Designing a minibinder against ENY2 from Coccomyxa

The target is transcription and mRNA export factor ENY2 from the alga Coccomyxa, possibly one domain of it. The binder is a minibinder of 75 residues. Structures and outcomes alike are computed here, and nothing has been measured.

Target sequence: MCHRLKQLLWDRLEECGWRDEVEAHAREIMLAEGNANLAVSDLVKALRPRGRAAVPDDVKAELLAKLRAEIVS
Starting binder sequence: EEEEEEEETESEEEEESIIIQLIDLLFDSMEIALKRAYNRLKKSSGGSIIFTEDIVSILLKSAFSAVKYLFLNAQ

Structure prediction before any mutation:
């Protein structure tokens, strides 16, 4: 059931440039550490709030509408 | 005195929770992808990594090419 929602989310995020934005932020964090021992979990912890905020509200609304349509049908 | 039952839209709350879970699952998939890419590179490098531009590019390219697959196949 959720596969169609996951596919929709991914497609919309690629269309809006979300992936590029998150990759750019990840690159910034990693390069700022330089020789540092950056834990991947710390990197993702830093990325999560910014990446979540980068999901457009209209994408979230589209997901909700899709979910509602599948329940009704 | 008469009590009125409140009608709750449990379906709507469940739907919103599912949307939030999908977004969180995406970041969980990203962490898995980054850990795998990091560990592969660490193994190849004899146990230590310096984040040069070349290394960062390899990690991000490898991780983000796997994120879609991990996310779409995650539970």
């Amino acid at each position: 059931m959720c596969h169609r929602l996951k596919q929709l989310l991914w497609d919309r995020l690629e269309e809006c440039g979300w992936r590029d934005e998150v990759e750019a932020h990840a690159r910034e964090i990693m390069l700022a550490e330089g020789n540092a021992n950056l834990a991947v979990s710390d990197l993702v912890k830093a990325l999560r709030p910014r990446g979540r905020a980068a999901v457009p509200d209209d994408v979230k609304a589209e997901l909700l509408a899709k979910l509602r349509a599948e329940i009704v049908s | 005195e008469e009590e009125e039952e409140e009608e709750e839209t449990e379906s709507e709350e469940e739907e919103e929770s599912i949307i939030i879970q999908l977004i969180d699952l995406l970041f969980d998939s990203m962490e898995i992808a980054l850990k795998r890419a990091y560990n592969r590179l660490k193994k190849s490098s004899g146990g230590s990594i310096i984040f040069t531009e070349d290394i960062v590019s390899i990690l991000l390219k490898s991780a983000f090419s796997a994120v879609k697959y991990l996310f779409l196949n995650a539970q």

The target site is mostly helical. It offers a broad greasy surface, including L5, L9, W10, W18, V22, M30, V40, V44, L63 and L67, dotted with the basic residues K6, R27, R48, R52 and R68. A short loop around G34, N35 and A36 exposes backbone. In the starting model, the binder covers this with two helices and a connecting loop. Helix 1 sets oily residues against the target's leucines and W18, and its acids E15, D24 and D28 against target arginines. Helix 2 lies over target residues R19 to L31, then runs on to W10 and K6. Each candidate below edits the working design, the best so far, and is compared with it.

1. What happens if helix 1 of the binder takes E15R and E31L together? Prediction: this candidate leaves the complex about as stable as before, so the working design stays. E15 forms a salt bridge with target R68; R15 puts like charge near it, while touching target L64, L67 and I71. L31 keeps E31's contacts with target S41 and V44 and adds V40. The extra greasy contact may offset the lost attraction, though the pair cannot be separated.

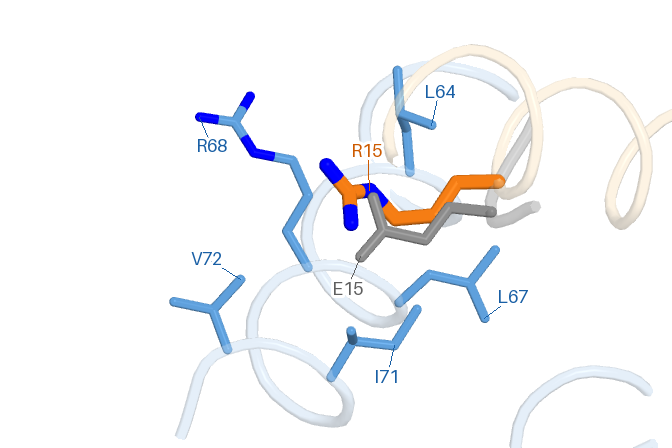
Close-up of E15R with target residues L64, L67, R68 and I71; the old side chain is gray, the new one orange and the target blue. The close-ups each come from a single predicted structure, whose polar contacts are dashed; the discussion ignores those that don't recur across predictions.

2. Can helix 1 accept I18A and D28I? Prediction: stability is essentially unchanged, and the working design is kept. I18 rests on target L67, and the smaller A18 hardly reaches it. D28 has a salt bridge with target R48, whereas I28 finds no steady partner. Both contacts weaken, so the contacts do not explain why no cost appears.

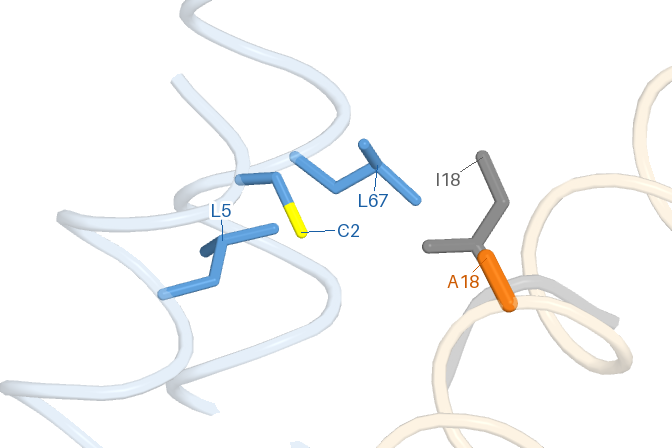
Close-up of I18A with target residues C2, L5 and L67.

3. What do Y38L, late in helix 1, and N73Q, late in helix 2, do? Prediction: the candidate neither stabilizes nor destabilizes the complex noticeably, and the working design does not change. Y38 lies against target V40; L38 makes only slight contact there. Residue 73 grazes target K6 with either side chain. Meanwhile binder I49 gains a backbone-to-backbone H-bond with target A36, which may compensate.

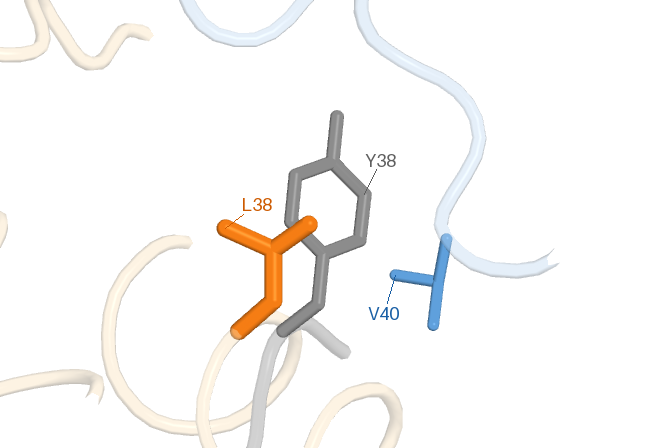
Close-up of Y38L with target residue V40.

4. Does exchanging one acid for another, D24E, alongside E31L alter helix 1's grip? Prediction: no clear shift in stability, so neither edit is carried forward. E24 keeps D24's salt bridges with target R48 and R52. L31 again adds target V40 to S41 and V44. The likely reason for the first result is simple: both acids carry the same negative charge.

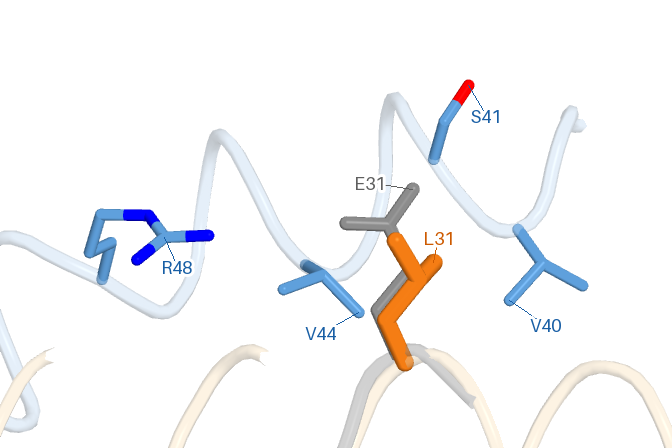
Close-up of E31L with target residues V40, S41, V44 and R48.

5. How does helix 2 respond to two conservative edits, S57T and K68R? Prediction: the complex is about as stable as before, and the working design stands. T57 keeps the H-bond that S57 makes to target R27, and R68 of the binder still lies on target W10, as K68 does. Hydroxyl replaces hydroxyl and positive charge replaces positive charge, which probably accounts for the small effect.

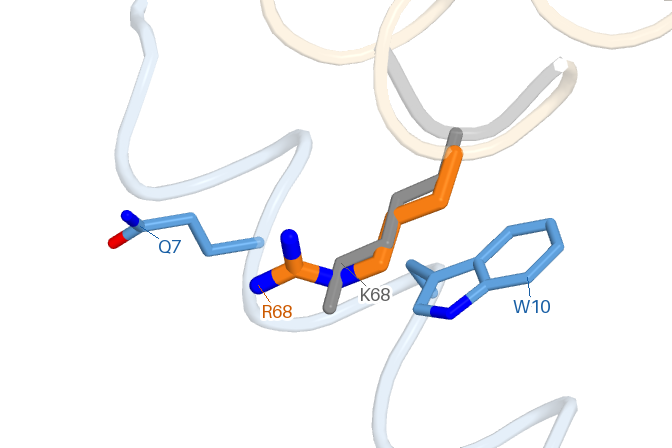
Close-up of K68R with target residues Q7 and W10.

6. What if helix 2 becomes more polar through S57N and L72N? Prediction: stability holds roughly level, leaving the working design in place. N57 retains the H-bond to target R27. L72 touches target H3, K6 and Q7, and its backbone H-bonds to H3 and K6; N72 keeps only the backbone H-bond to K6. The greasy contact lost at 72 may therefore contribute little.

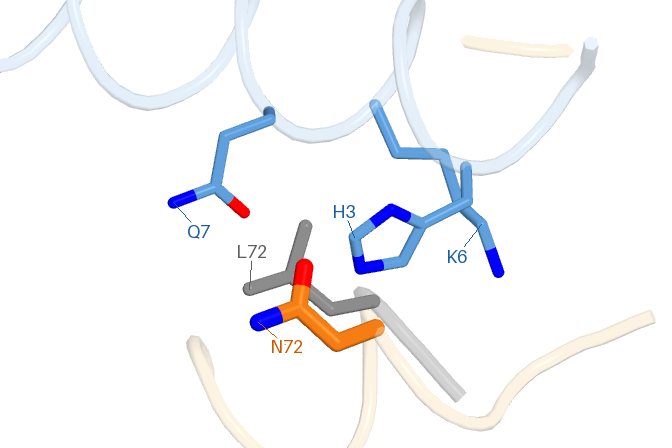
Close-up of L72N with target residues H3, K6 and Q7.

7. Can helix 1 give up a charge and some bulk at once, with E15Q and L22A? Prediction: again there is no appreciable change, and the working design remains. Q15 loses the salt bridge with target R68 and touches L64 instead. L22 covers target L5 and K6, but the smaller A22 meets M1. Contacts become fewer without a predicted penalty, which the model does not explain.

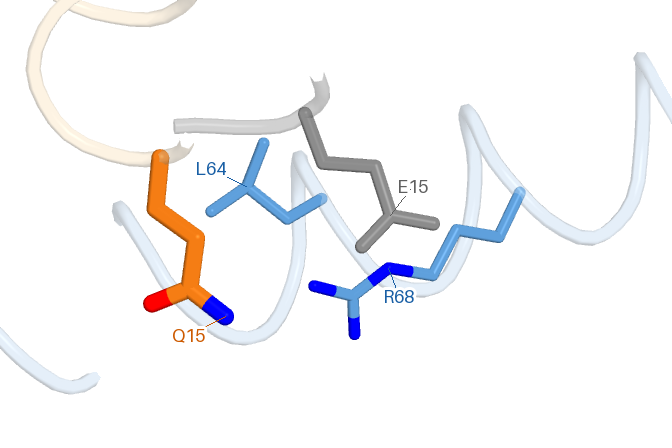
Close-up of E15Q with target residues L64 and R68, the old binder laid onto the new pose.

8. Do larger aromatic side chains help helix 1, as I18W and D24Y? Prediction: they make little difference to stability, so both are set aside. The binder's new W18 reaches target L5 as well as L67. Y24 replaces two salt bridges, to target R48 and R52, with one H-bond to R52. Binder L22 also loses target L5, and binder M30 loses target W18. Added aromatic surface may simply be paying for lost charge pairing.

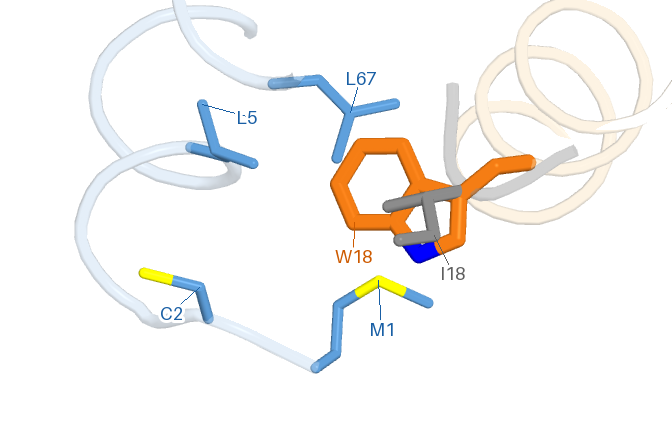
Close-up of I18W with target residues M1, C2, L5 and L67.

9. What follows from two greasy-for-greasy exchanges, F27M in helix 1 and L59I in helix 2? Prediction: the pair stabilizes the complex, and with both edits it becomes the working design. M27 keeps F27's contacts with target W18, R48 and G51, trading L47 for R52. I59 still sits on target M30. Some contacts of binder M30 and L34 vanish, so the contact changes do not explain the gain, and credit belongs to the pair.

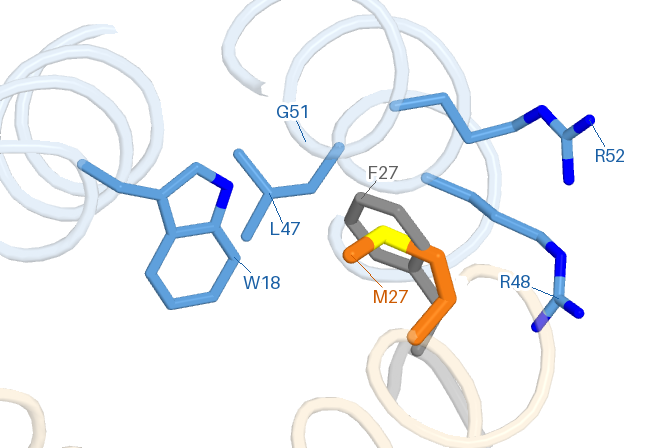
Close-up of F27M with target residues W18, L47, R48, G51 and R52.

10. How does the new working design take D28Q and F64Y? Prediction: this candidate destabilizes the complex, so the working design is retained. Q28 loses the salt bridge with target R48 and finds no steady contact. F64 covers target W18, R19, V22 and E23; Y64 touches only R19, though its side chain H-bonds to that residue's backbone. The lost greasy contact may outweigh the new H-bond, but D28Q could share the blame.

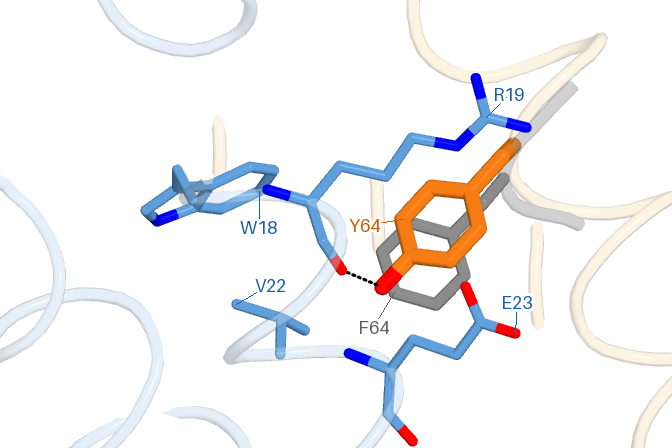
Close-up of F64Y with target residues W18, R19, V22 and E23.

11. What do E31L in helix 1 and L72V in helix 2 do now? Prediction: together they make the complex less stable, and the working design is unchanged. In this design E31 has a salt bridge with target R48, which L31 gives up while keeping V44. V72 trades target K6 for H3. Binder F71 also loses target W10. E31L passed twice without cost when that salt bridge was absent, so its loss may matter here, though L72V is not excluded.

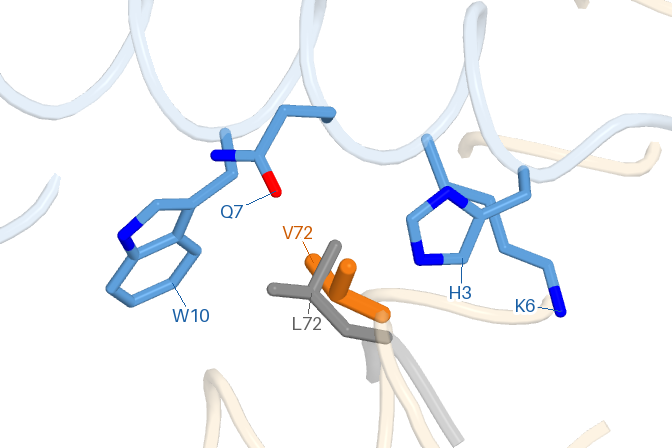
Close-up of L72V with target residues H3, K6, Q7 and W10.

12. Can the binder absorb E15P in helix 1 and K68D in helix 2? Prediction: the complex is destabilized, and neither edit is kept. P15 loses the salt bridge with target R68 but still touches it, along with L64. D68 stays on target W10. Since E15R and E15Q also lost that salt bridge without visible cost, proline itself or the reversed charge at 68 may be responsible.

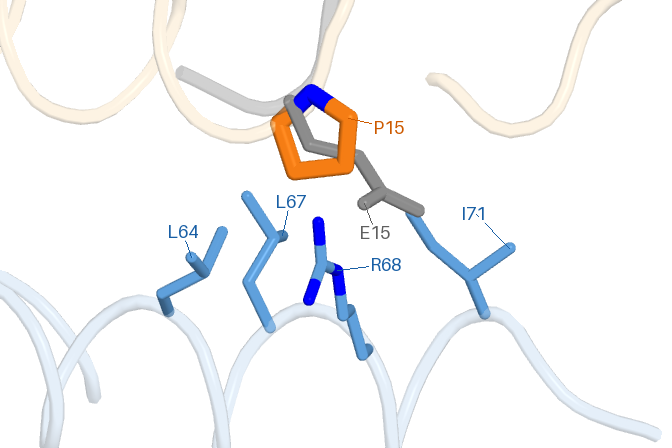
Close-up of E15P with target residues L64, L67, R68 and I71.

13. Would a larger side chain, L25Y in helix 1, combined with Q75M at the binder's end, improve the fit? Prediction: no, stability drops, and the working design holds. Y25 makes firmer contact with target K6, while M75 loses a faint touch on M1. Binder E12 even gains a salt bridge with target R68, but F51 loses its backbone pairing with target G34. The contacts offer no convincing reason for the drop.

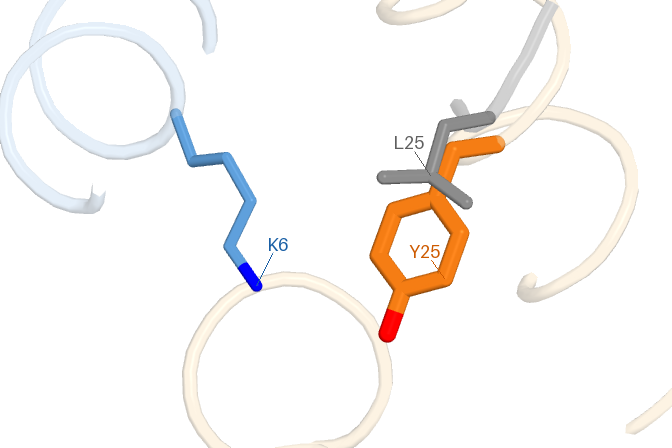
Close-up of L25Y with target residue K6.

14. What happens when helix 2 takes V56L and L60K? Prediction: the complex becomes less stable, so the working design continues. L56 keeps target R27 and M30 but loses L31. L60 spans target E23, A26, R27 and M30; K60 holds only E23. Binder F51 and I59 also lose contact with target M30. A charged lysine probably suits this partly greasy patch, with R27 nearby, less well than leucine.

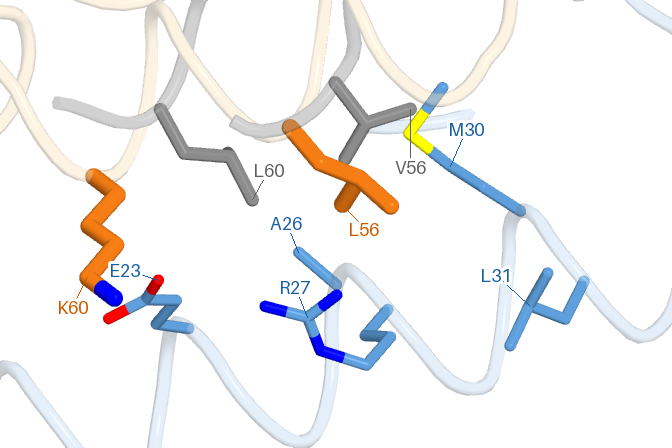
Close-up of V56L and L60K with target residues E23, A26, R27, M30 and L31.

15. Can helix 1 be trimmed with L34V and Y38G? Prediction: trimming destabilizes the complex, and the working design keeps both original residues. V34 loses target L43 while holding V44. Y38 touches target V40 and its side chain H-bonds to the backbone of A36; G38 has no side chain to do either, leaving a faint contact. Lost size is a plausible cause, and since Y38L showed no cost, removing the whole side chain may matter more.

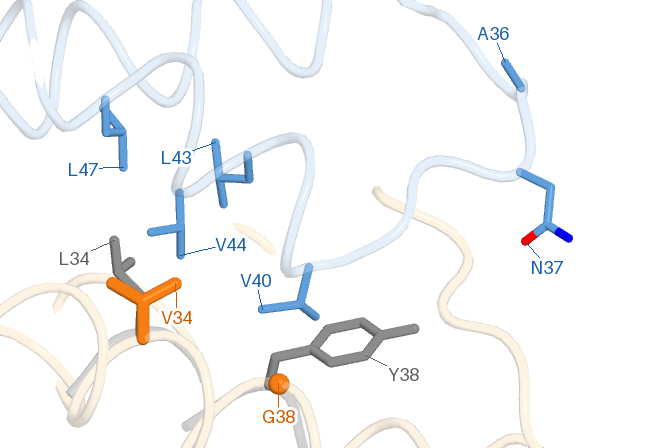
Close-up of L34V and Y38G with target residues A36, N37, V40, L43, V44 and L47.

16. How does the binder's loop respond to I49L and F51Y? Prediction: stability is about the same, and the working design is not updated. L49 keeps the backbone H-bond with target A36 but loses side-chain contact. Y51 retains target M30, A36 and the backbone pairing with G34, and its side chain adds an H-bond to the backbone of L38. The added polar contact may be balanced by the loss at 49.

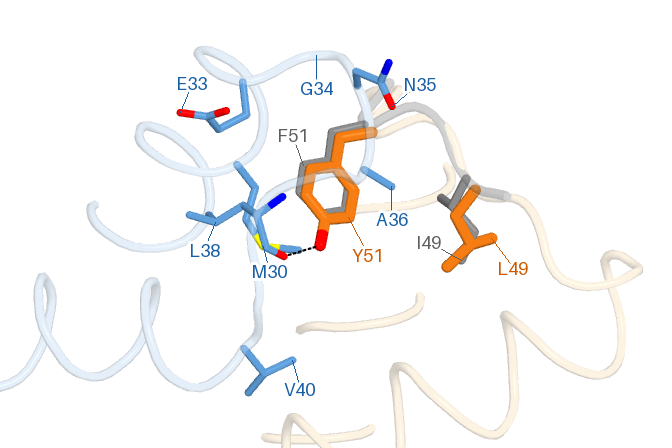
Close-up of F51Y and I49L with target residues M30, E33, G34, N35, A36, L38 and V40.

17. What if a charge and a gap enter the greasy surfaces, as L22D and F64G? Prediction: the complex is destabilized, and the working design survives intact. L22 touches target L5, K6, L9 and L63; D22 reaches only M1. G64 loses F64's contacts with target W18, R19, V22 and E23, keeping a backbone H-bond to R19. Both changes strip away greasy contact, a likely cause that cannot be divided between them.

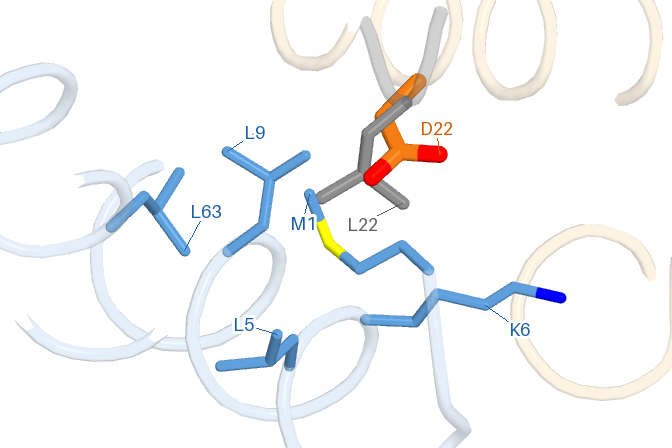
Close-up of L22D with target residues M1, L5, K6, L9 and L63.

18. Does arginine work at position 60, with T52S alongside as L60R? Prediction: the candidate destabilizes the complex, and the working design stays put. S52 grazes target L31 just as T52 does. R60 gains a salt bridge with target E23 but loses A26 and M30, and brings like charge close to R27. The lost greasy contact and the repulsion probably outweigh the new salt bridge.

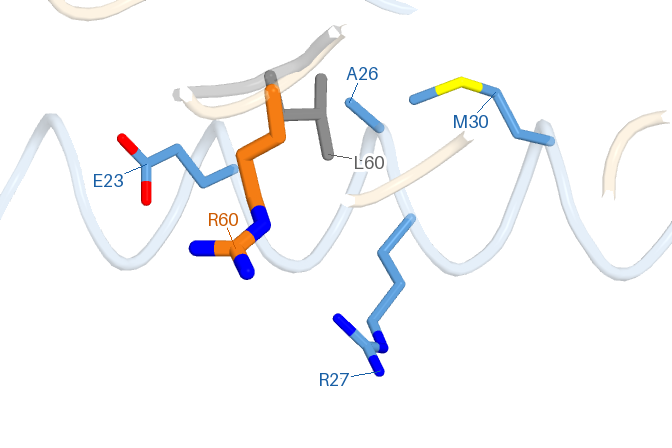
Close-up of L60R with target residues E23, A26, R27 and M30.

19. What do M30L in helix 1 and F51Y in the loop do together? Prediction: they stabilize the complex, and this candidate becomes the working design. L30 loses target W18 and only grazes V22 and L47. Y51 touches target M30, N35 and L38 and H-bonds through its side chain to the backbone of L38, though the backbone pairing with G34 is gone. That new H-bond may help, but F51Y with I49L gave no gain, so the credit stays shared.

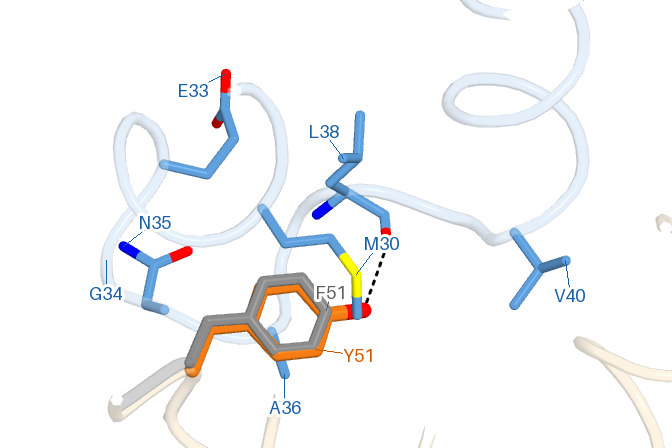
Close-up of F51Y with target residues M30, E33, G34, N35, A36, L38 and V40.

The last working design is the overall best. It carries F27M, M30L, F51Y and L59I, and is predicted to be far more stable in complex than the start.

Final binder sequence: EEEEEEEETESEEEEESIIIQLIDLLMDSLEIALKRAYNRLKKSSGGSIIYTEDIVSIILKSAFSAVKYLFLNAQ

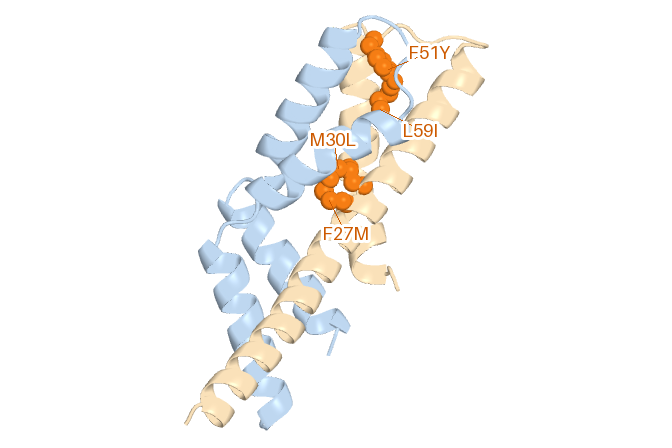
The whole final complex, target pale blue and binder pale orange, with the side chains that differ from the start as orange spheres.

What this target wants from a binder

The predictions favor a greasy helix 2 face over target R19 to M30. Leucine at 60 is the best-supported choice, since lysine and arginine both appear in destabilizing candidates beside mild partner edits. Phenylalanine at 64 also looks worth keeping, although tyrosine and glycine were each tested with another disruptive edit. At 57, a small polar side chain that can H-bond to target R27 suffices: serine, threonine and asparagine all serve.

On helix 1, the predictions favor methionine at 27 and leucine at 30, each credited only with its partner. Position 22 seems to tolerate a smaller greasy residue but perhaps not an acid. Position 38 accepts tyrosine or leucine, while glycine is suspect. Acids at 15, 24, 28 and 31 suit the target's arginines, yet several replacements cost nothing visible, so no single salt bridge looks indispensable. Position 18 is forgiving.

In the loop, tyrosine at 51 can reach the backbone of target L38, and position 49 can pair with the backbone of A36. At 68, a positive side chain over target W10 is the safer choice. Above all, the predictions advise against placing charge where leucine 60 meets the target, and against removing large greasy side chains from several places at once.